The starting design is a 64-residue helical minibinder that sits against the YjcQ protein mainly through its fourth helix, with further contacts from its first.

Target sequence: MEEFKSIYKILAILHMSMDFEEWDKNLLSHESLNLSFPKWSRIMSMLLKEGYISGGEMIESVEGFYPRIKLIRPEITLKGLEYLEENSLMKEAIRLIQGDSNIVKWEEI

Starting binder sequence: SIYEGMSLADLLFAITDPDFLRRQGKSPMQVVLEYEAYQRATGQLTPVVRNSVEMIKRFVEAFL

The predicted pose of the binder on its target:
């Protein structure tokens, strides 16, 4: 499920942001995450609504084709941190999909 | 420089793009460190950029 890889990546980025006062929120853009804007919007809406992240608002949308959201000060919640901890196997799946063995070979050059 | 005009979002996409890494012959961490050096040398390493680069380094270490 490609959507869960994207969700894990979003939560991981926000987890790592916890040590920093300011950082570029475009790291969470649909372009950065390689997601279509409607899919990105649906994923962010789910994460906000279910309480995995905070610091976003629903925006009045053009008649309900998909939810519109605005990230104001996005942060991971305790529920989001629990998700990362419980889904450590997804972390390994992301590594395998991104070809860690090929990346290691590049470093040896 | 391949880093001229590259946003932080472009950087994150590039280090997760196997074709880019292969074309450059570089590891993800090499690309991040070179980007940081470029931003520092050109006076573009603002606090926001510095913190974002550090976040990306942690992402590389954890996942790449």

Along binder helix 4, Val48, Asn51, Ser52 and Glu54 follow a target loop that carries Phe20, Glu22, Trp23 and Asp24. Binder Met55 lies against target Ser17, Phe20 and Trp23, Arg58 forms a salt bridge with target Asp19, and Phe63 rests on target Tyr8, Ala12, Met16 and Lys91. From helix 1, Leu8, Leu12 and Phe13 touch target Asp24, Leu27 and Asn34, respectively.

Every structure here, like every gain, loss or tie, is computed rather than measured. Each variant is made from and compared with the best design so far, called the parent.

Is predicted binding gained or reduced with A62M?

Result: Neither; it is about unchanged, and the parent stays. Ala62, near the end of binder helix 4, hydrogen bonds through its backbone to target Arg95. Methionine instead leans on target Met16, an exchange that brings no clear advantage.

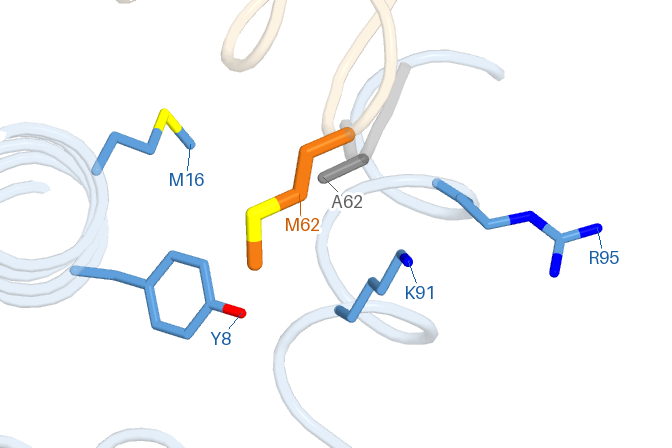
A62M, with the old side chain in gray, the new one in orange, and target Tyr8, Met16, Lys91 and Arg95 in blue. Here and below, any dashes link polar atoms that lie close in one sampled model; the discussion ignores those that don't recur across predictions.

In which bin does the prediction put L64E: stronger binder, weaker binder, or no change?

Result: No change to speak of. Leu64, the binder's terminal residue, touches target Gln98, whereas glutamate finds no lasting partner. Elsewhere, binder Ala9 picks up target Ser32 and binder Phe63 lets go of target Met16. The mutation is not kept.

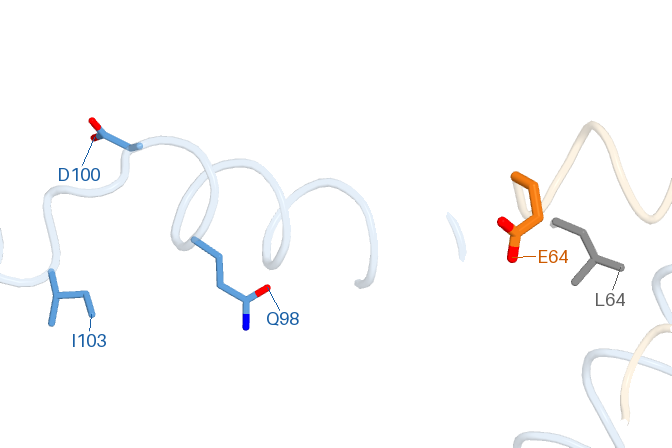
L64E, shown with target Gln98, Asp100 and Ile103.

Is the S52D variant expected to retain less affinity for the target than the parent?

Result: Yes, it is expected to retain less. Ser52 in binder helix 4 hydrogen bonds to the backbone of target Asp24. The variant cannot be placed reliably on the target, so its contacts are unknown. Plausibly this spot needs a small hydroxyl side chain, and aspartate also brings negative charge toward an acidic loop.

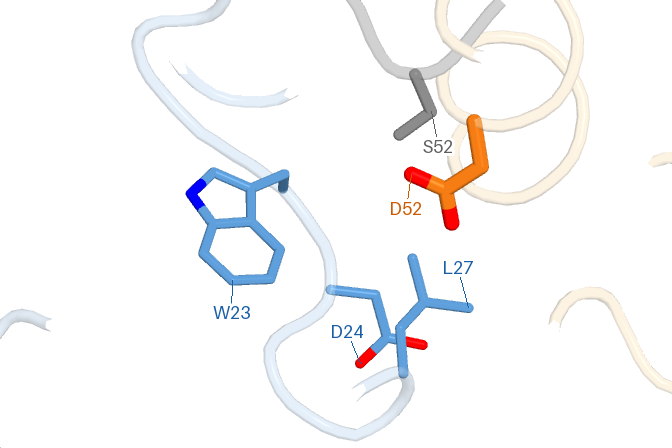
S52D, shown with target Trp23, Asp24 and Leu27.

If we make Y35F, do we lose predicted affinity?

Result: No, it holds about level. The mutation removes a hydroxyl from a ring in binder helix 3, and neither ring has a steady contact with the target. Binder Ala9 again meets target Ser32, without evident benefit, and tyrosine stays.

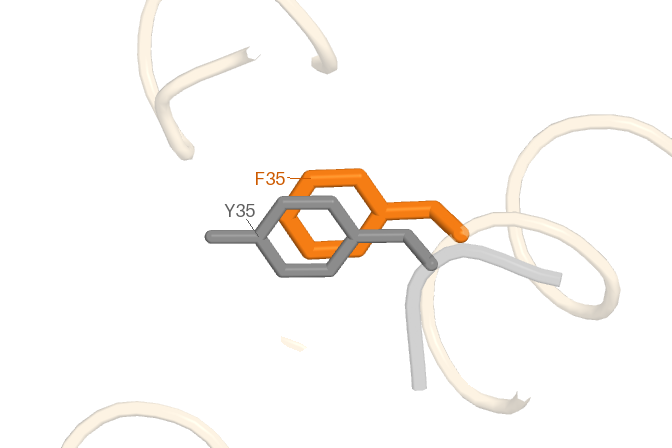
Y35F, with no target residue near enough to be drawn.

Does L8K strengthen the binder's modelled hold on the target?

Result: No, modelled binding gets weaker. Leu8 in binder helix 1 lies against target Asp24, and with lysine no dependable arrangement of the complex emerges. A positive charge beside an aspartate looks attractive on paper, but leucine's nonpolar bulk may matter more, either at the interface or within the binder's own fold.

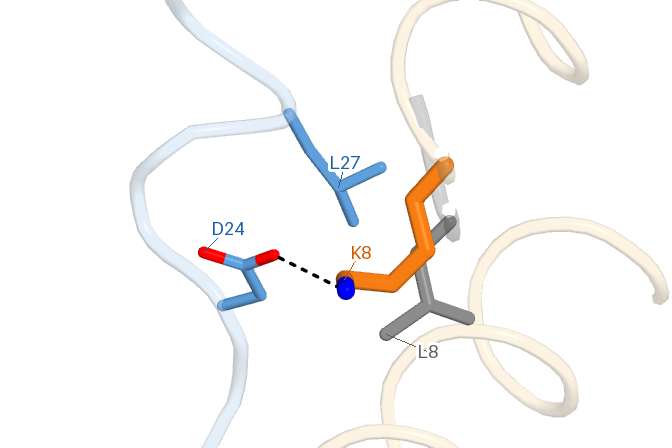
L8K, shown with target Asp24 and Leu27.

Could you say whether, after P28Y, the binder is predicted to attach better than before?

Result: No, it is predicted to attach about as before, so proline remains. Neither proline nor tyrosine at this position in binder helix 3 keeps in touch with the target. A large aromatic ring apparently adds little when it has no surface to rest on.

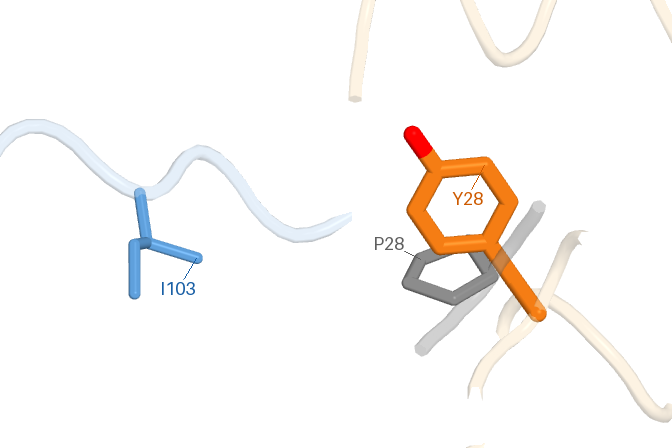
P28Y, shown with target Ile103.

Is computed binding gained or reduced with L64Q?

Result: Neither; it is essentially unchanged, and the parent stands. Glutamine gives up the terminal leucine's contact with target Gln98. Binder Phe63 also loses target Ala12 and Met16, while binder Ala9 gains target Ser32. As with glutamate, the end of the chain seems to tolerate a polar side chain.

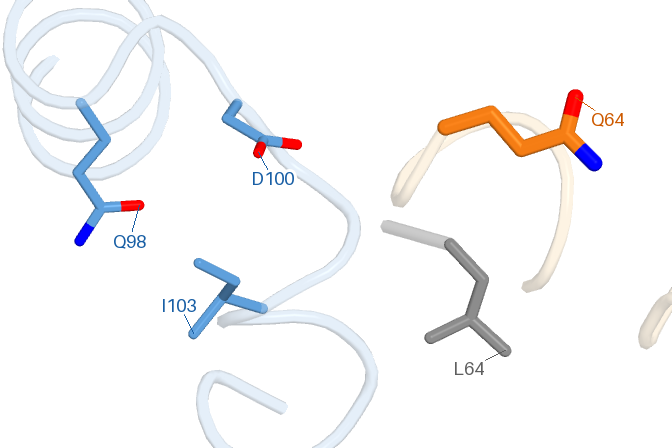
L64Q, shown with target Gln98, Asp100 and Ile103.

Where does A14N belong: predicted stronger binder, weaker binder, or no change?

Result: Predicted stronger binder, and this variant becomes the parent. Position 14 lies in binder helix 1, and neither alanine nor asparagine makes a steady contact with the target. The contacts therefore do not explain the gain. An effect on the binder's own shape is possible, but remains a guess.

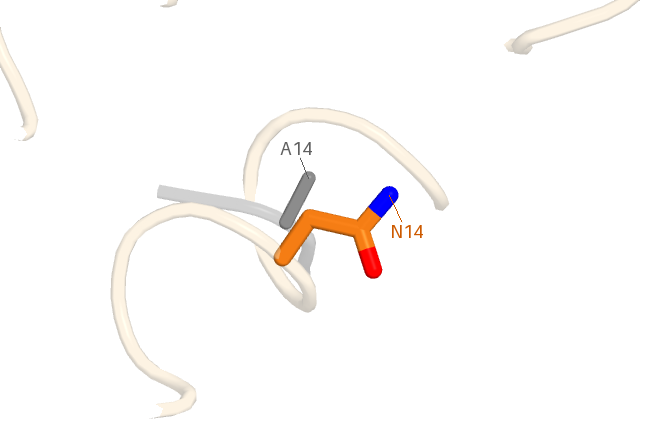
A14N, with no target residue close enough to appear.

Does the V48R variant retain less predicted affinity than the parent?

Result: Yes, it retains less in the prediction, and valine stays. Val48 in binder helix 4 nestles against target Glu22, Trp23 and Asp24, and arginine touches the same residues, so the contacts alone give no reason. No salt bridge appears despite the acidic neighbors. A compact nonpolar side chain may simply fit this loop better than a long, flexible, charged one.

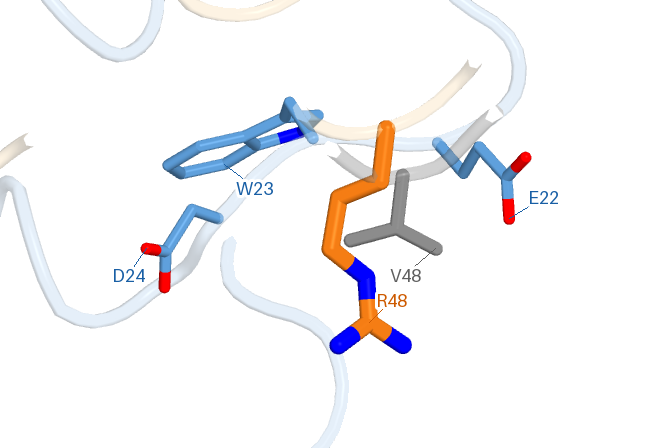
V48R, shown with target Glu22, Trp23 and Asp24.

If we make N51M, should we expect to lose affinity?

Result: Yes, computed affinity falls. Asn51 in binder helix 4 both rests on target Phe20 and hydrogen bonds to the backbone of target Glu22. The methionine variant has no trustworthy placement on the target. Its side chain lacks asparagine's amide, so loss of that hydrogen bond is a reasonable suspect.

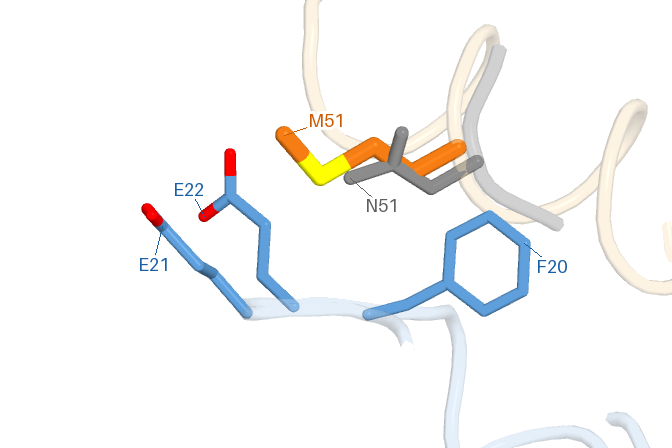
N51M, shown with target Phe20, Glu21 and Glu22.

Is I56M predicted to strengthen how the binder holds onto the target?

Result: No, predicted binding gets weaker. Isoleucine and methionine at this position in binder helix 4 both contact target Leu27, so no change of partner accounts for the loss. The branched, less flexible isoleucine may offer a snugger surface, while methionine has more freedom of movement to give up on settling into place.

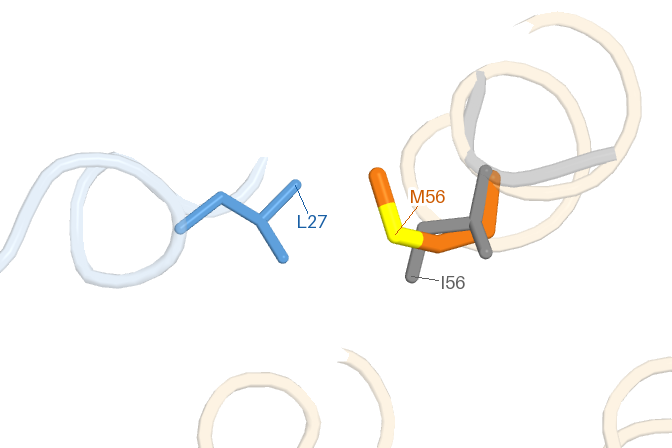
I56M, shown with target Leu27.

Would you say that after M55I the binder is expected to attach better than before?

Result: Yes, it is expected to attach far better, and the parent now carries A14N+M55I. Met55 in binder helix 4 contacts target Ser17, Phe20 and Trp23. Isoleucine keeps these and adds target Met16 and Leu27, while binder Phe59, a helical turn away, gains target Ile13.

The likely reason is shape. A compact, branched hydrocarbon seems to fill this largely nonpolar pocket more fully, and may let the neighboring part of the helix settle against the target too.

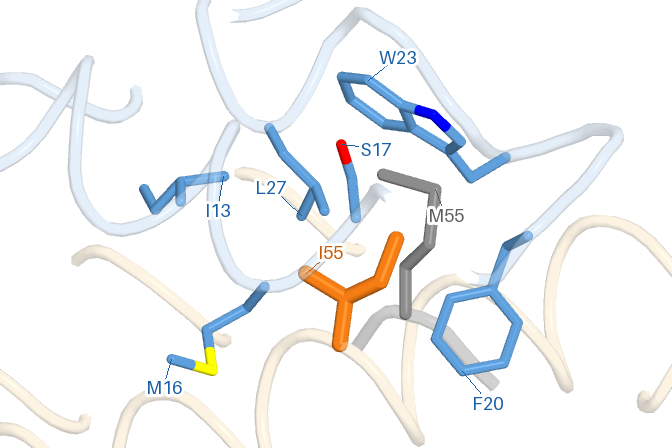
M55I, shown with target Ile13, Met16, Ser17, Phe20, Trp23 and Leu27.

Is modelled binding gained or reduced with T16Q?

Result: Gained, and the parent becomes A14N+T16Q+M55I. Before the mutation, Thr16 in binder helix 1 hydrogen bonds to target Lys9 and touches target Gln98 and Trp106. Glutamine keeps the bond to Lys9 and trades the other contacts for a hydrogen bond to the backbone of target Ser32. Its longer reach and amide tip plausibly let it bridge the two sites.

Other contacts shift as well and may contribute. Binder Ala9 moves from target Ser32 to Asn26, binder Leu12 gains target Ser32, and binder Arg58 hydrogen bonds to the backbone of target Met16. Binder Phe59 and Phe63 lose target Ala12 and Met16, respectively.

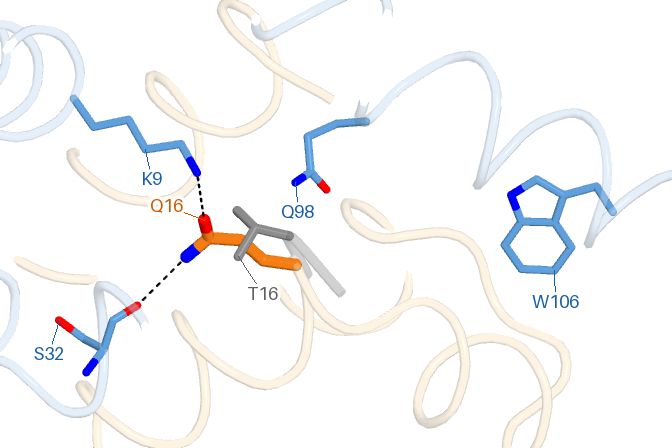
T16Q, shown with target Lys9, Ser32, Gln98 and Trp106.

How does the computation sort L64A: stronger binder, weaker binder, or no change?

Result: No appreciable change, so leucine is retained. Alanine at the binder's end loses the contact with target Gln98, and binder Phe63 exchanges target Lys91 for Lys9. The salt bridge from binder Arg22 to target Glu108 disappears, as does the backbone hydrogen bond from binder Ala62 to target Arg95. These links appear to be dispensable here.

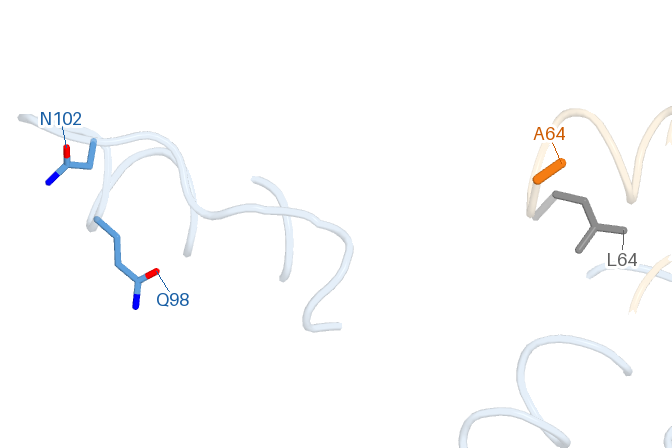
L64A, shown with target Gln98 and Asn102.

Does the K26I variant retain less computed affinity than the parent?

Result: No, it is computed to retain about the same, and the parent stays. Position 26 sits in a binder loop, where neither lysine nor isoleucine steadily engages the target. Binder Arg22 again loses its salt bridge with target Glu108 at no evident cost.

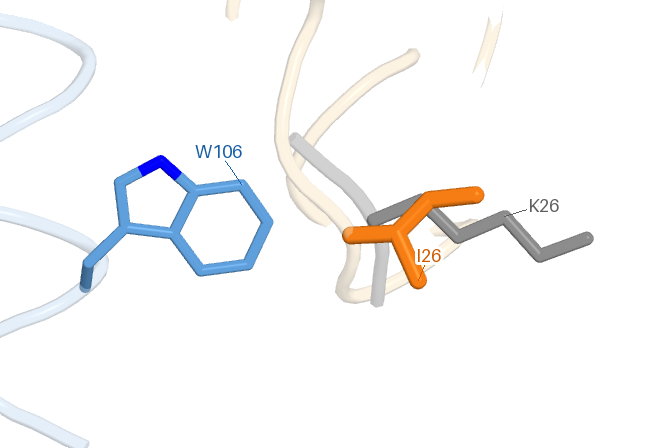
K26I, shown with target Trp106.

If we make Q16G, do we lose modelled affinity?

Result: Yes, modelled affinity falls sharply. Binder Gln16 hydrogen bonds to target Lys9 and the backbone of target Ser32, whereas glycine only grazes target Glu107. Removing the side chain probably costs an anchor, and glycine may also loosen helix 1.

Binder Arg58 loses its hydrogen bond to target Met16 while gaining contact with target Asp19, and binder Ala9 returns to target Ser32. The links from binder Arg22 and Ala62 to target Glu108 and Arg95 also go, though L64A loses those without a clear penalty.

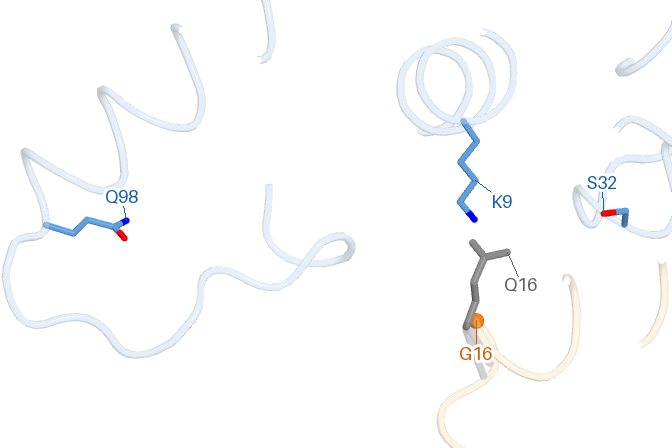
Q16G, shown with target Lys9, Ser32 and Gln98.

Does S52I strengthen the binder's predicted grip on the target?

Result: No, predicted binding gets much weaker. Isoleucine's side chain cannot replace the hydrogen bond from binder Ser52 to the backbone of target Asp24, and the variant's position on the target is too uncertain to yield contacts. Both aspartate and isoleucine add bulk and remove the hydroxyl, which suggests a tight spot suited to serine.

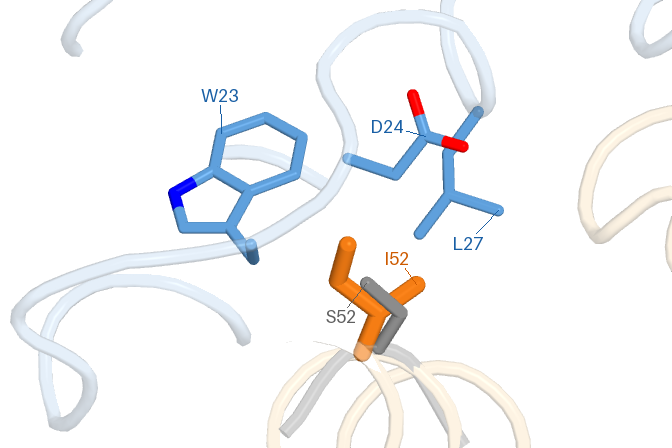
S52I, with the variant overlaid on the parent's pose beside target Trp23, Asp24 and Leu27.

Can you say whether, after I55Q, the binder is predicted to attach better than before?

Result: No, it is predicted to attach far less well, and isoleucine stays. Binder Ile55 sits among target Met16, Ser17, Phe20, Trp23 and Leu27, while the glutamine variant gives no convincing model of the complex. Burying a polar amide in this mostly nonpolar pocket would probably be costly. Like methionine, glutamine also lacks isoleucine's branch next to the backbone.

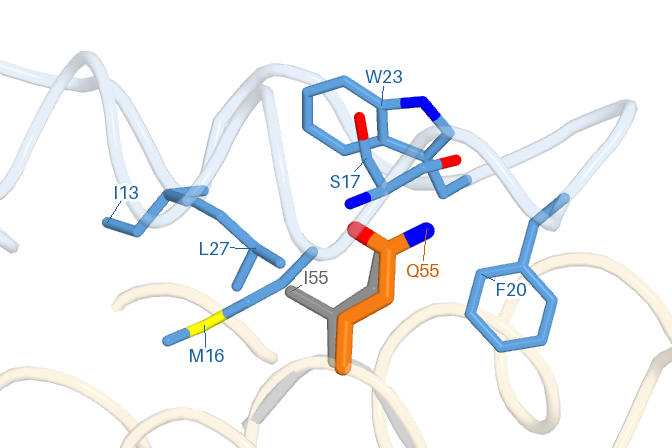
I55Q, with the variant overlaid on the parent's pose beside target Ile13, Met16, Ser17, Phe20, Trp23 and Leu27.

The best design overall is A14N+T16Q+M55I. It is predicted to bind far better than the starting design, and its interface is modelled with confidence.

Final binder sequence: SIYEGMSLADLLFNIQDPDFLRRQGKSPMQVVLEYEAYQRATGQLTPVVRNSVEIIKRFVEAFL

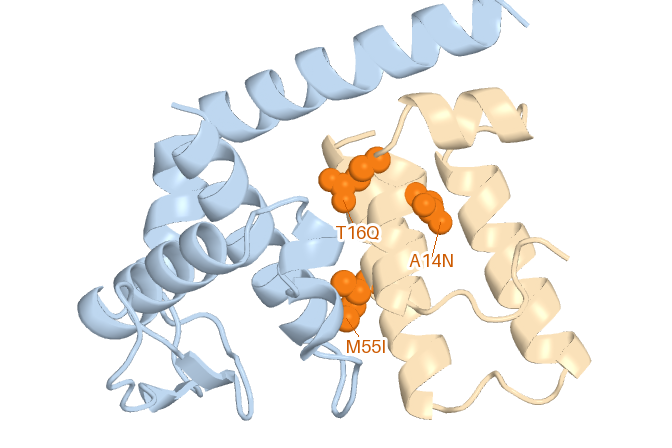
The whole final complex, with the target in pale blue, the binder in pale orange and the side chains that differ from the start as orange spheres.

Against YjcQ, the predictions favor an interface carried by binder helix 4 and supported by helix 1. They favor compact, branched, nonpolar side chains, above all Ile55 in the pocket lined by target Met16, Phe20, Trp23 and Leu27. Binder Ile56 on target Leu27, Val48 on the target loop and Leu8 by target Asp24 each outrank the one replacement tried.

They also favor polar side chains that reach the target's backbone: binder Asn51 to target Glu22, a small Ser52 to target Asp24, and Gln16 to target Ser32, with a further bond to target Lys9. Asparagine is preferred to alanine at binder position 14, for reasons the contacts leave open. Binder positions 26, 28, 35, 62 and 64 are largely indifferent to the mutations tried.

The predictions argue against adding positive charge at binder positions 8 or 48 merely because the target loop is acidic. They likewise disfavor methionine at 51, 55 or 56 and aspartate at 52, and most strongly glycine at 16, bulky isoleucine at 52 and polar glutamine at 55.